The target was an inhibitor I9 domain-containing protein from Rhizobiaceae, possibly just one domain of it: MKSLYYSIVVDETHLTQTNSIAEAASARGFEVRQVVSEIGAIFGCADQATLERLQQIPGVEEIRPCEDFQLPTFDPSTPQ

The starting binder was an antibody Fv: VH: QVQLVQSGAEVKKPGSSVKVSCKTSGGSFSTYGYNWVRQAPGQGPEWMGRVILIFDTINYAQKFQGRITITADKSTSTAYMELSSLTSEDTAIYYCARTLRPLSISKLAYWGQGTLVTVSS VL: QSVLTQPPSASGTPGQRVTISCSGSSSNIRFSSVNWYQHLPGTAPKLLMSSNRPAPSGVPARFSGSKSGTSASLAISGLRSEDEADYYCASRDSSLRGDVFGGGTKLTVL

Computed backbone of the complex, before any changes:
């Protein structure tokens, strides 16, 4: 099966649980590559079947293909 | 309290351009997405494009590719949309909208008051 | 020509429950949130719902949303005359690399 690169967007009420959501996604087959908990983003790879399982995780707002942008430079100690 | 205040109504001739401004207040400007949506009389809303400032990314709807330009000026907290080669079919109310959160690029929580653009000869 | 399909109208009497559907595809609704907007002519649209999550702006609890597969629903229980408005669904579409709106549903309260 072909895996593609995705972002999991965590909703506003679950931001503090972003790392726990990343663990839940990993348990369902999401290959987590990066977690940016400050903005509720979880980046990684998945196939189609995995995406459908990820939709069931509480706090997942959206699962979005990542092919058209890069993460900004982010320094959590210096608000921009 | 987030507020979006748009520039005033405009009357334009076919073939010309219009540039609508959207000045924001009440939040950080540089991390959010700013979307442009128009609604012509008797029609549903039509998404035109957005700038996603946290990613320095601009997306245009394919229908407008080649005649739309979306920009932002961080020093004035103002987003802009310019539409060129206007025809009467571009007559509509043009809205800017800010997302609820930086990554919720399509969740348009805060809207400007709208700018009526009328294209007539 | 809307990518998302909504019934053009819906109606109900005060106190009833009304459901407005929104049909899309795997390039939009299946993997993206569905945002619902209430629109009174002459005003800006108001965000009501993102899938099953009400907007923070204090949306009445009688509004609820859901999605399943490539379809989404907005339900309004305890219908009131002030609910008479146009309702639009919207979603991100990965194939078009942008956002798409439904054609809208005019809700009439009889």
């Amino acid at each position: 099966m072909k895996s593609l690169y995705y972002s999991i967007v965590v909703d506003e009420t679950h931001l503090t649980q972003t790392n726990s959501i990343a663990e839940a996604a990993s348990a369902r087959g999401f290959e987590v590559r990066q977690v940016v908990s400050e903005i509720g983003a979880i980046f990684g790879c998945a196939d189609q079947a995995t995406l459908e399982r990820l939709q069931q995780i509480p706090g997942v707002e959206e699962i979005r293909p990542c092919e058209d942008f890069q993460l900004p430079t982010f320094d959590p100690s210096t608000p921009q | 309290q987030v507020q979006l205040v748009q520039s005033g109504a405009e009357v334009k001739k076919p073939g010309s351009s219009v540039k609508v401004s959207c000045k924001t207040s009440g939040g950080s400007f540089s991390t959010y997405g700013y979307n442009w949506v128009r609604q012509a009389p008797g029609q549903g809303p039509e998404w035109m494009g957005r700038v996603i400032l946290i990613f320095d990314t601009i997306n245009y709807a394919q229908k407008f590719q080649g005649r739309i330009t979306i920009t932002a000026d961080k020093s004035t907290s103002t987003a802009y949309m310019e539409l060129s080669s206007l025809t009467s079919e571009d007559t509509a109310i043009y809205y800017c909208a800010r997302t609820l959160r930086p990554l919720s690029i399509s969740k348009l929580a805060y809207w400007g008051q709208g700018t009526l653009v009328t294209v007539s000869s | 020509q809307s990518v998302l399909t909504q019934p053009p109208s819906a109606s109900g009497t005060p106190g009833q429950r009304v459901t407005i559907s929104c049909s899309g595809s795997s390039s939009n609704i299946r993997f993206s949130s569905v945002n619902w907007y209430q629109h009174l002519p002459g005003t800006a649209p108001k965000l009501l719902m993102s899938s099953n999550r009400p907007a923070p702006s204090g949306v009445p609890a009688r509004f609820s949303g859901s999605k399943s597969g490539t379809s989404a629903s907005l339900a309004i229980s305890g219908l009131r005359s002030e609910d008479e408005a146009d309702y639009y669904c919207a979603s991100r579409d990965s194939s078009l690399r942008g956002d798409v709106f439904g054609g809208g549903t005019k809700l009439t309260v009889l």

The site combined an acidic stretch (Asp11, Glu12, Glu61, Glu62), a hydrophobic patch around Ile39 and Ala41, and a helix bearing Leu51 and Glu52. The target also presented Arg64 on a strand, and Leu71 and Pro72 in a loop. Numbering is sequential along each chain shown. None of these antibodies was made or assayed, and all structures and binding effects are predictions.

## Light-chain R97T

The CDR-L3 mutation R97T ranked level with the starting design, which remained the current lead. Light-chain Arg97 had formed a salt bridge with target Asp68, whereas threonine found no lasting partner. That bridge apparently contributed little.

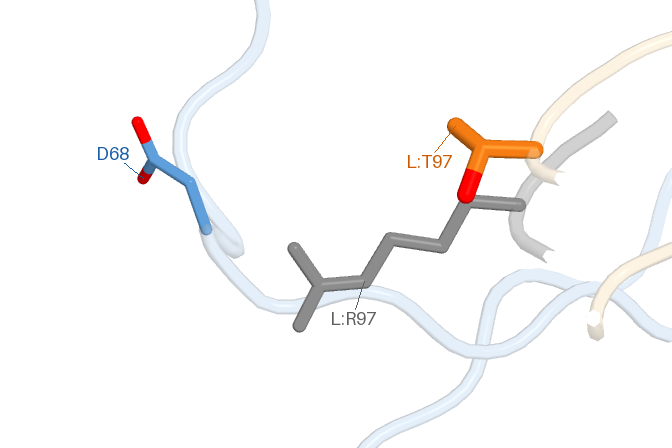
Light-chain R97T beside target Asp68, with the old side chain gray, the new one orange and the target blue. These views use one predicted model apiece and draw its polar contacts as dashes; a bond that most other predictions lack is treated as absent in the text.

## Heavy-chain K107E

Reversing a CDR-H3 charge with K107E gave a predicted loss. Heavy-chain Lys107 had paired with target Glu12, and the mutant could not be placed reliably. Glutamate probably turned that attraction into repulsion.

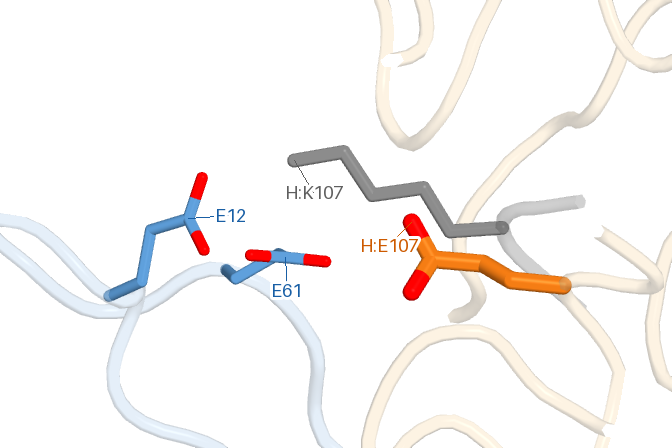
Heavy-chain K107E with target Glu12 and Glu61.

## Light-chain P56R/R97Y

The P56R/R97Y mutant ranked lower. Light-chain Pro56, in CDR-L2, had made no persistent contact, and the Arg97 bridge to target Asp68 had already seemed dispensable. The old contacts did not explain the loss, and the new binding geometry was uncertain.

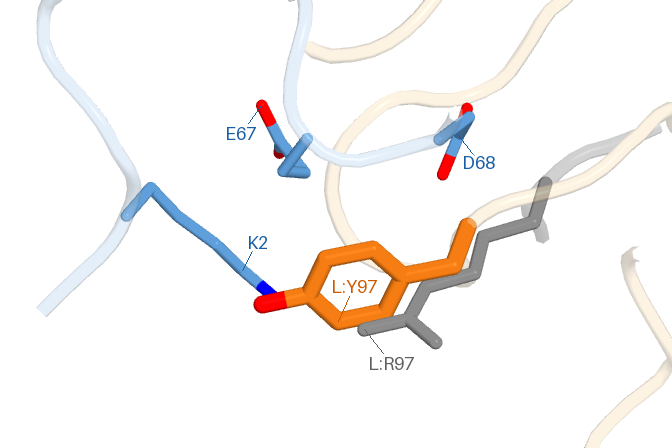
Light-chain R97Y with target Lys2, Glu67 and Asp68.

## Light-chain R30E/R53Q

R30E/R53Q was inferior by the score. Light-chain Arg30 (CDR-L1) and Arg53 (CDR-L2) had formed salt bridges with target Glu52 and Asp11, respectively. No dependable structure emerged, but reversing one charge and removing the other plausibly spoiled the match to this acidic surface.

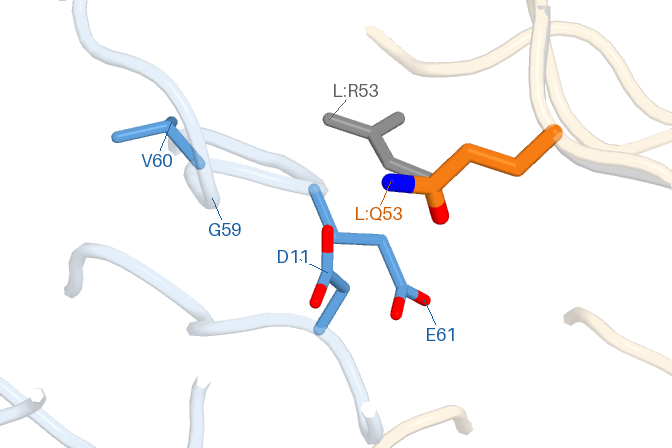
Light-chain R53Q, overlaid on the earlier pose, with target Asp11, Gly59, Val60 and Glu61.

## Light-chain F31N/S32T

In CDR-L1, F31N/S32T was expected to hurt binding. Light-chain Phe31 had rested against target Leu51 and Glu52 and shared a backbone hydrogen bond with Ile63, while light-chain Ser32 had hydrogen-bonded to target Glu62. The mutant's placement was unresolved. Losing aromatic cover on the helix may have mattered, although neither mutation was tried alone.

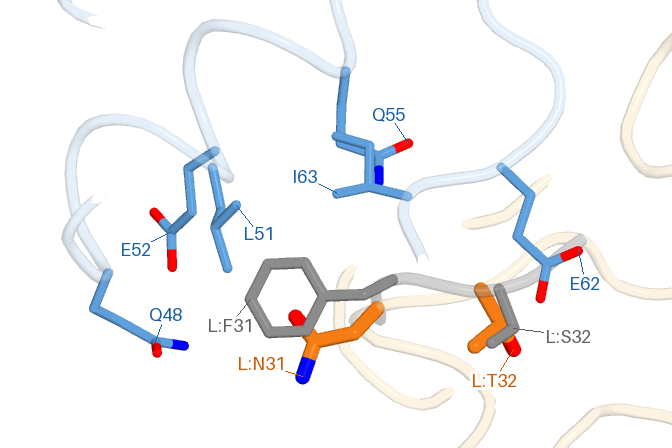
Light-chain F31N/S32T, overlaid on the earlier pose, with target Leu51, Glu52, Glu62 and Ile63.

## Heavy-chain F55L/L103T

A predicted loss followed F55L/L103T. Heavy-chain Phe55 (CDR-H2) had nestled against target Phe69, Leu71 and Pro72, and heavy-chain Leu103 (CDR-H3) against target Ile39 and Ala41. Both replacements were smaller, and threonine more polar, so poorer hydrophobic packing seemed likely, though no trustworthy model showed it.

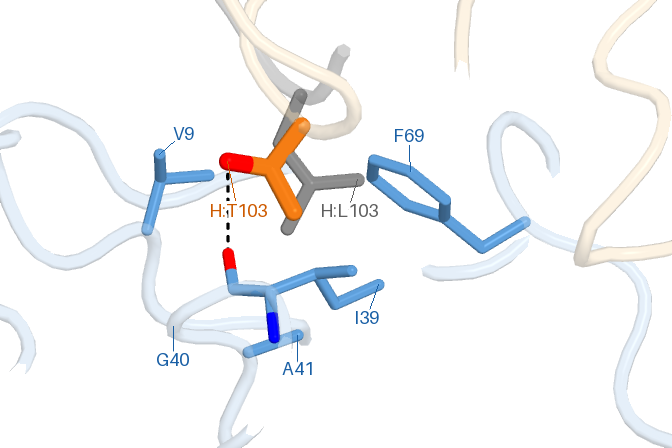
Heavy-chain L103T with target Val9, Ile39, Ala41 and Phe69.

## Heavy-chain F55V

On its own, F55V ranked lower than the current lead. The complex was poorly defined, but a short, branched valine presumably could not span target Phe69, Leu71 and Pro72 as the ring had. This isolated heavy-chain position 55 as sensitive.

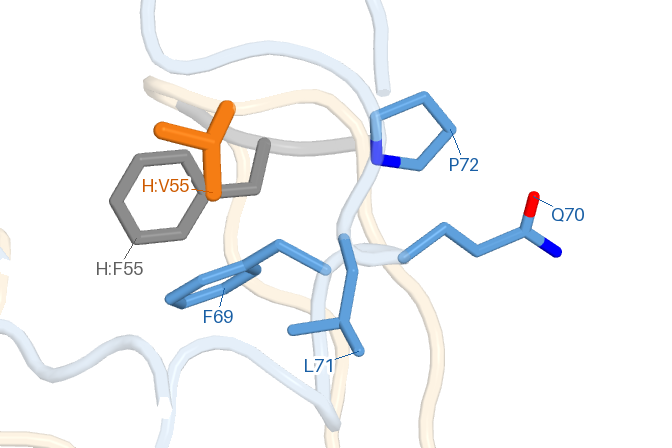
Heavy-chain F55V with target Phe69, Gln70, Leu71 and Pro72.

## Heavy-chain R101I/light-chain R53M

Combining heavy-chain R101I with light-chain R53M was expected to hurt. Heavy-chain Arg101, in CDR-H3, had lain against target Glu12 and Leu15 and hydrogen-bonded to the Ile39 backbone. Light-chain Arg53 had paired with target Asp11. Nonpolar side chains could supply neither polar interaction, a likely cause, although the new contacts could not be established.

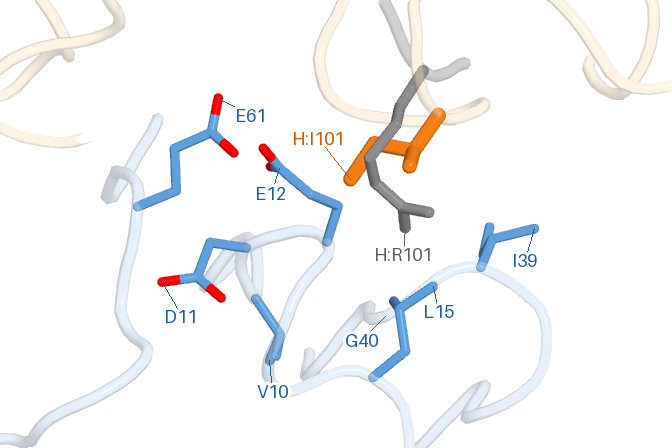
Heavy-chain R101I with target Glu12, Leu15, Ile39 and Glu61.

## Light-chain R92E/R97G

R92E/R97G left the ranking essentially unchanged and was not kept. In CDR-L3, light-chain Arg92 had pressed against the like-charged target Arg64. Glutamate might have eased that repulsion while glycine gave up the bridge to target Asp68, but the model was too uncertain to confirm any trade-off.

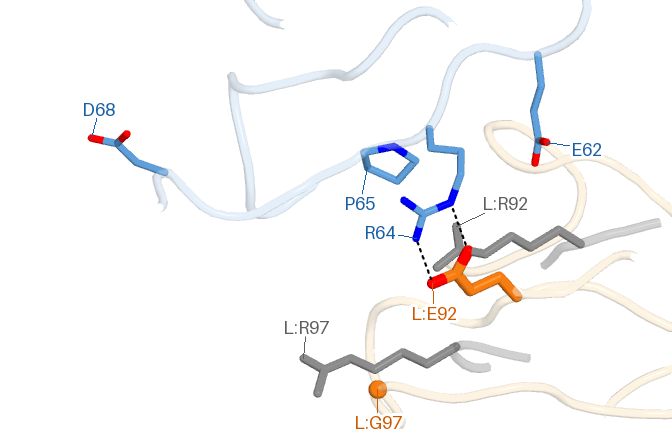
Light-chain R92E/R97G with target Glu62, Arg64, Pro65 and Asp68.

## Heavy-chain R101K

The R101K mutant was inferior by the score. Lysine preserved the charge at heavy-chain position 101, yet no convincing binding mode was found. Arginine's longer reach and branched hydrogen-bonding group probably suited target Glu12 and the Ile39 backbone in a way that charge alone did not.

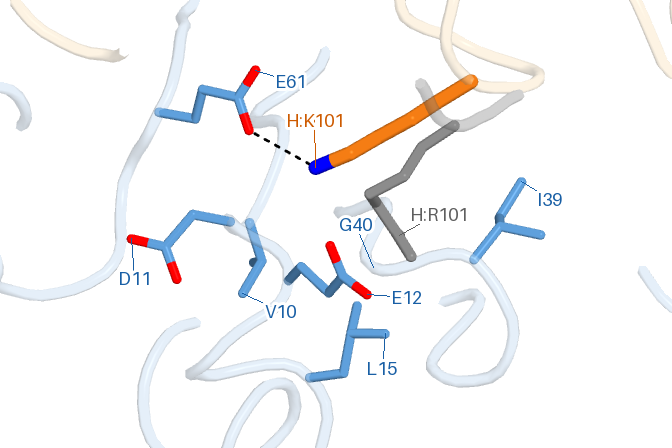
Heavy-chain R101K with target Val10, Glu12, Leu15 and Ile39.

## Heavy-chain L103F/I105T

L103F/I105T made no appreciable predicted difference and was set aside. Heavy-chain Phe103 reached beyond target Ile39 and Ala41 to Ser7, Val9 and Phe43, but lost the backbone hydrogen bond to Arg64. Heavy-chain Thr105 hydrogen-bonded to that arginine where isoleucine had packed against it, and light-chain Ser32 let go of target Glu62. Gains and losses may have cancelled.

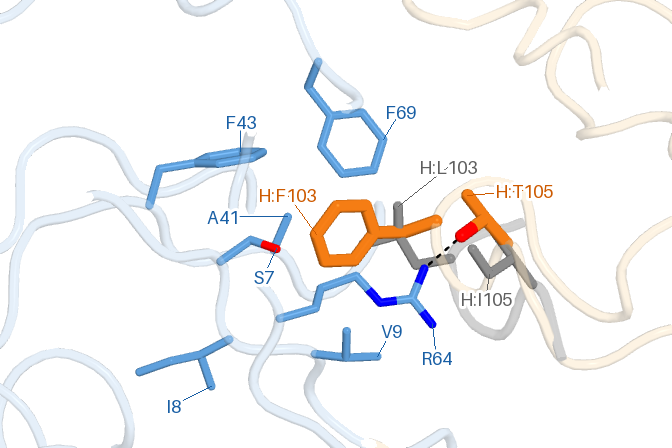
Heavy-chain L103F/I105T with target Ser7, Val9, Ala41, Phe43 and Arg64.

## Heavy-chain S30Q/F55R

S30Q/F55R ranked lower. Heavy-chain Ser30, in CDR-H1, had lacked a stable contact, and the mutant could not be positioned with confidence. A charge facing target Phe69, Leu71 and Pro72 was the likelier problem, consistent with the other replacements of heavy-chain Phe55, but its effect was not isolated.

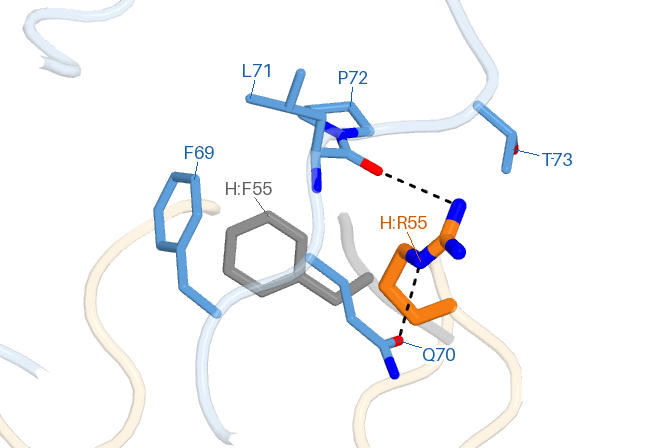
Heavy-chain F55R with target Phe69, Leu71 and Pro72.

## Heavy-chain L103M/light-chain R92Y

With heavy-chain L103M and light-chain R92Y, the modelled interface improved, and this mutant became the current lead. Flexible heavy-chain Met103 kept leucine's contacts and also reached target Val9. Light-chain Tyr92 lay against target Arg64 without a competing positive charge, while target Glu62 exchanged its hydrogen bond with light-chain Ser32 for one with the Ser33 backbone. Fuller packing, reduced repulsion or both could have been responsible.

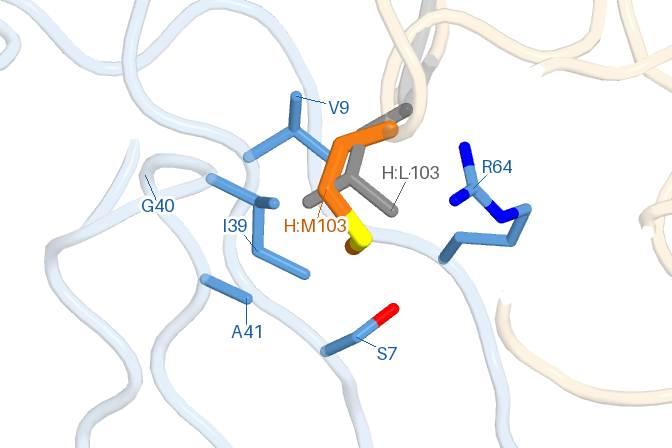
Heavy-chain L103M with target Val9, Ile39, Ala41 and Arg64.

## Heavy-chain Y32H/S104T

Adding Y32H/S104T brought a predicted gain, and both mutations were carried forward. Heavy-chain position 32, in CDR-H1, made no sustained contact before or after. Heavy-chain Thr104 only grazed target Val9 and Glu61, giving up serine's hydrogen bond to the latter, while light-chain Arg53 newly met that glutamate. These shifts did not clearly explain the gain.

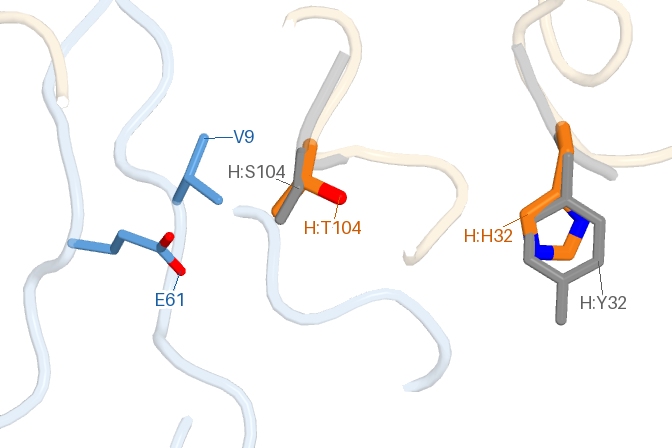
Heavy-chain Y32H/S104T with target Val9 and Glu61.

## Heavy-chain P102L

The CDR-H3 mutation P102L ranked higher than the current lead and was kept. Heavy-chain Pro102 had touched target Ile39. Leucine held that contact, reached target Phe74 and formed a backbone hydrogen bond with Gln80. A larger hydrophobic side chain and a less constrained backbone plausibly outweighed the packing lost elsewhere, between heavy-chain Ile54 and target Ile39 and between heavy-chain Ile105 and target Phe69.

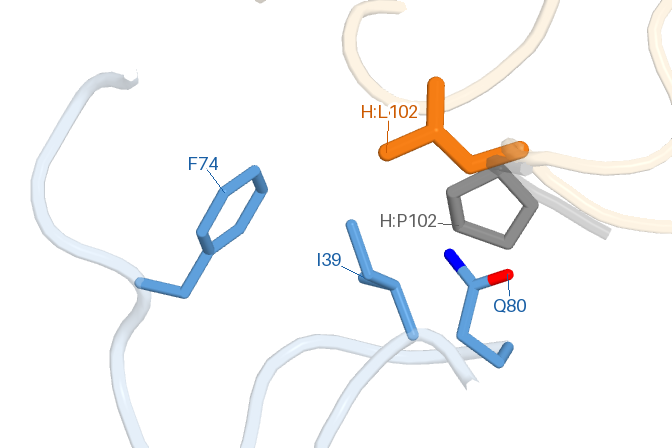
Heavy-chain P102L with target Ile39, Phe74 and Gln80.

## The resulting design

The best design carried heavy-chain Y32H/P102L/L103M/S104T and light-chain R92Y. It ranked far higher than the start, and its interface was predicted with confidence.

Its sequence was: VH: QVQLVQSGAEVKKPGSSVKVSCKTSGGSFSTHGYNWVRQAPGQGPEWMGRVILIFDTINYAQKFQGRITITADKSTSTAYMELSSLTSEDTAIYYCARTLRLMTISKLAYWGQGTLVTVSS VL: QSVLTQPPSASGTPGQRVTISCSGSSSNIRFSSVNWYQHLPGTAPKLLMSSNRPAPSGVPARFSGSKSGTSASLAISGLRSEDEADYYCASYDSSLRGDVFGGGTKLTVL

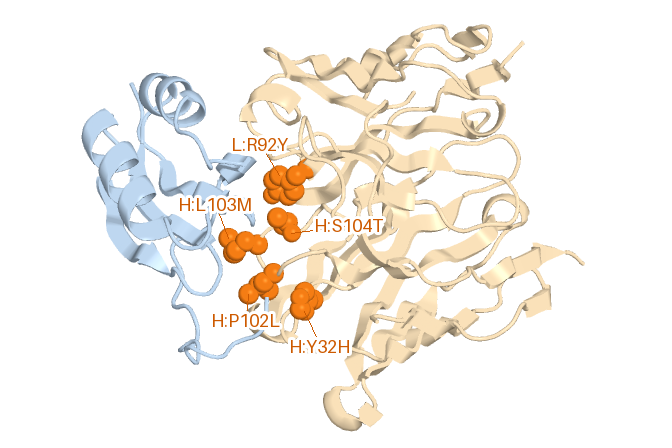
The whole final complex, with the target pale blue, the binder pale orange and the changed side chains as orange spheres.

## What this target wants

The predictions favored a hydrophobic CDR-H3 tip flanked by positive charge. Heavy-chain Leu102 and Met103 together covered target Val9, Ile39, Ala41, Phe43 and Phe74, while heavy-chain Arg101 and Lys107 formed salt bridges with target Glu12 and Glu61. Light-chain Arg30 and Arg53 extended the charge match to target Glu52 and Asp11.

The favored design also placed aromatic rings at heavy-chain 55 against target Leu71, at light-chain 31 against the target helix, and at light-chain 92 against target Arg64. Among the retained mutations, only heavy-chain P102L had an individually isolated predicted benefit, since the others arrived in pairs. Light-chain position 97 tolerated threonine.

The predictions argued against acid at heavy-chain 107, even a conservative lysine at heavy-chain 101, and a small side chain at heavy-chain 55. Less directly, the paired mutants cautioned against removing the light-chain arginines at 30 and 53, or putting polar or charged groups on the target's hydrophobic patches.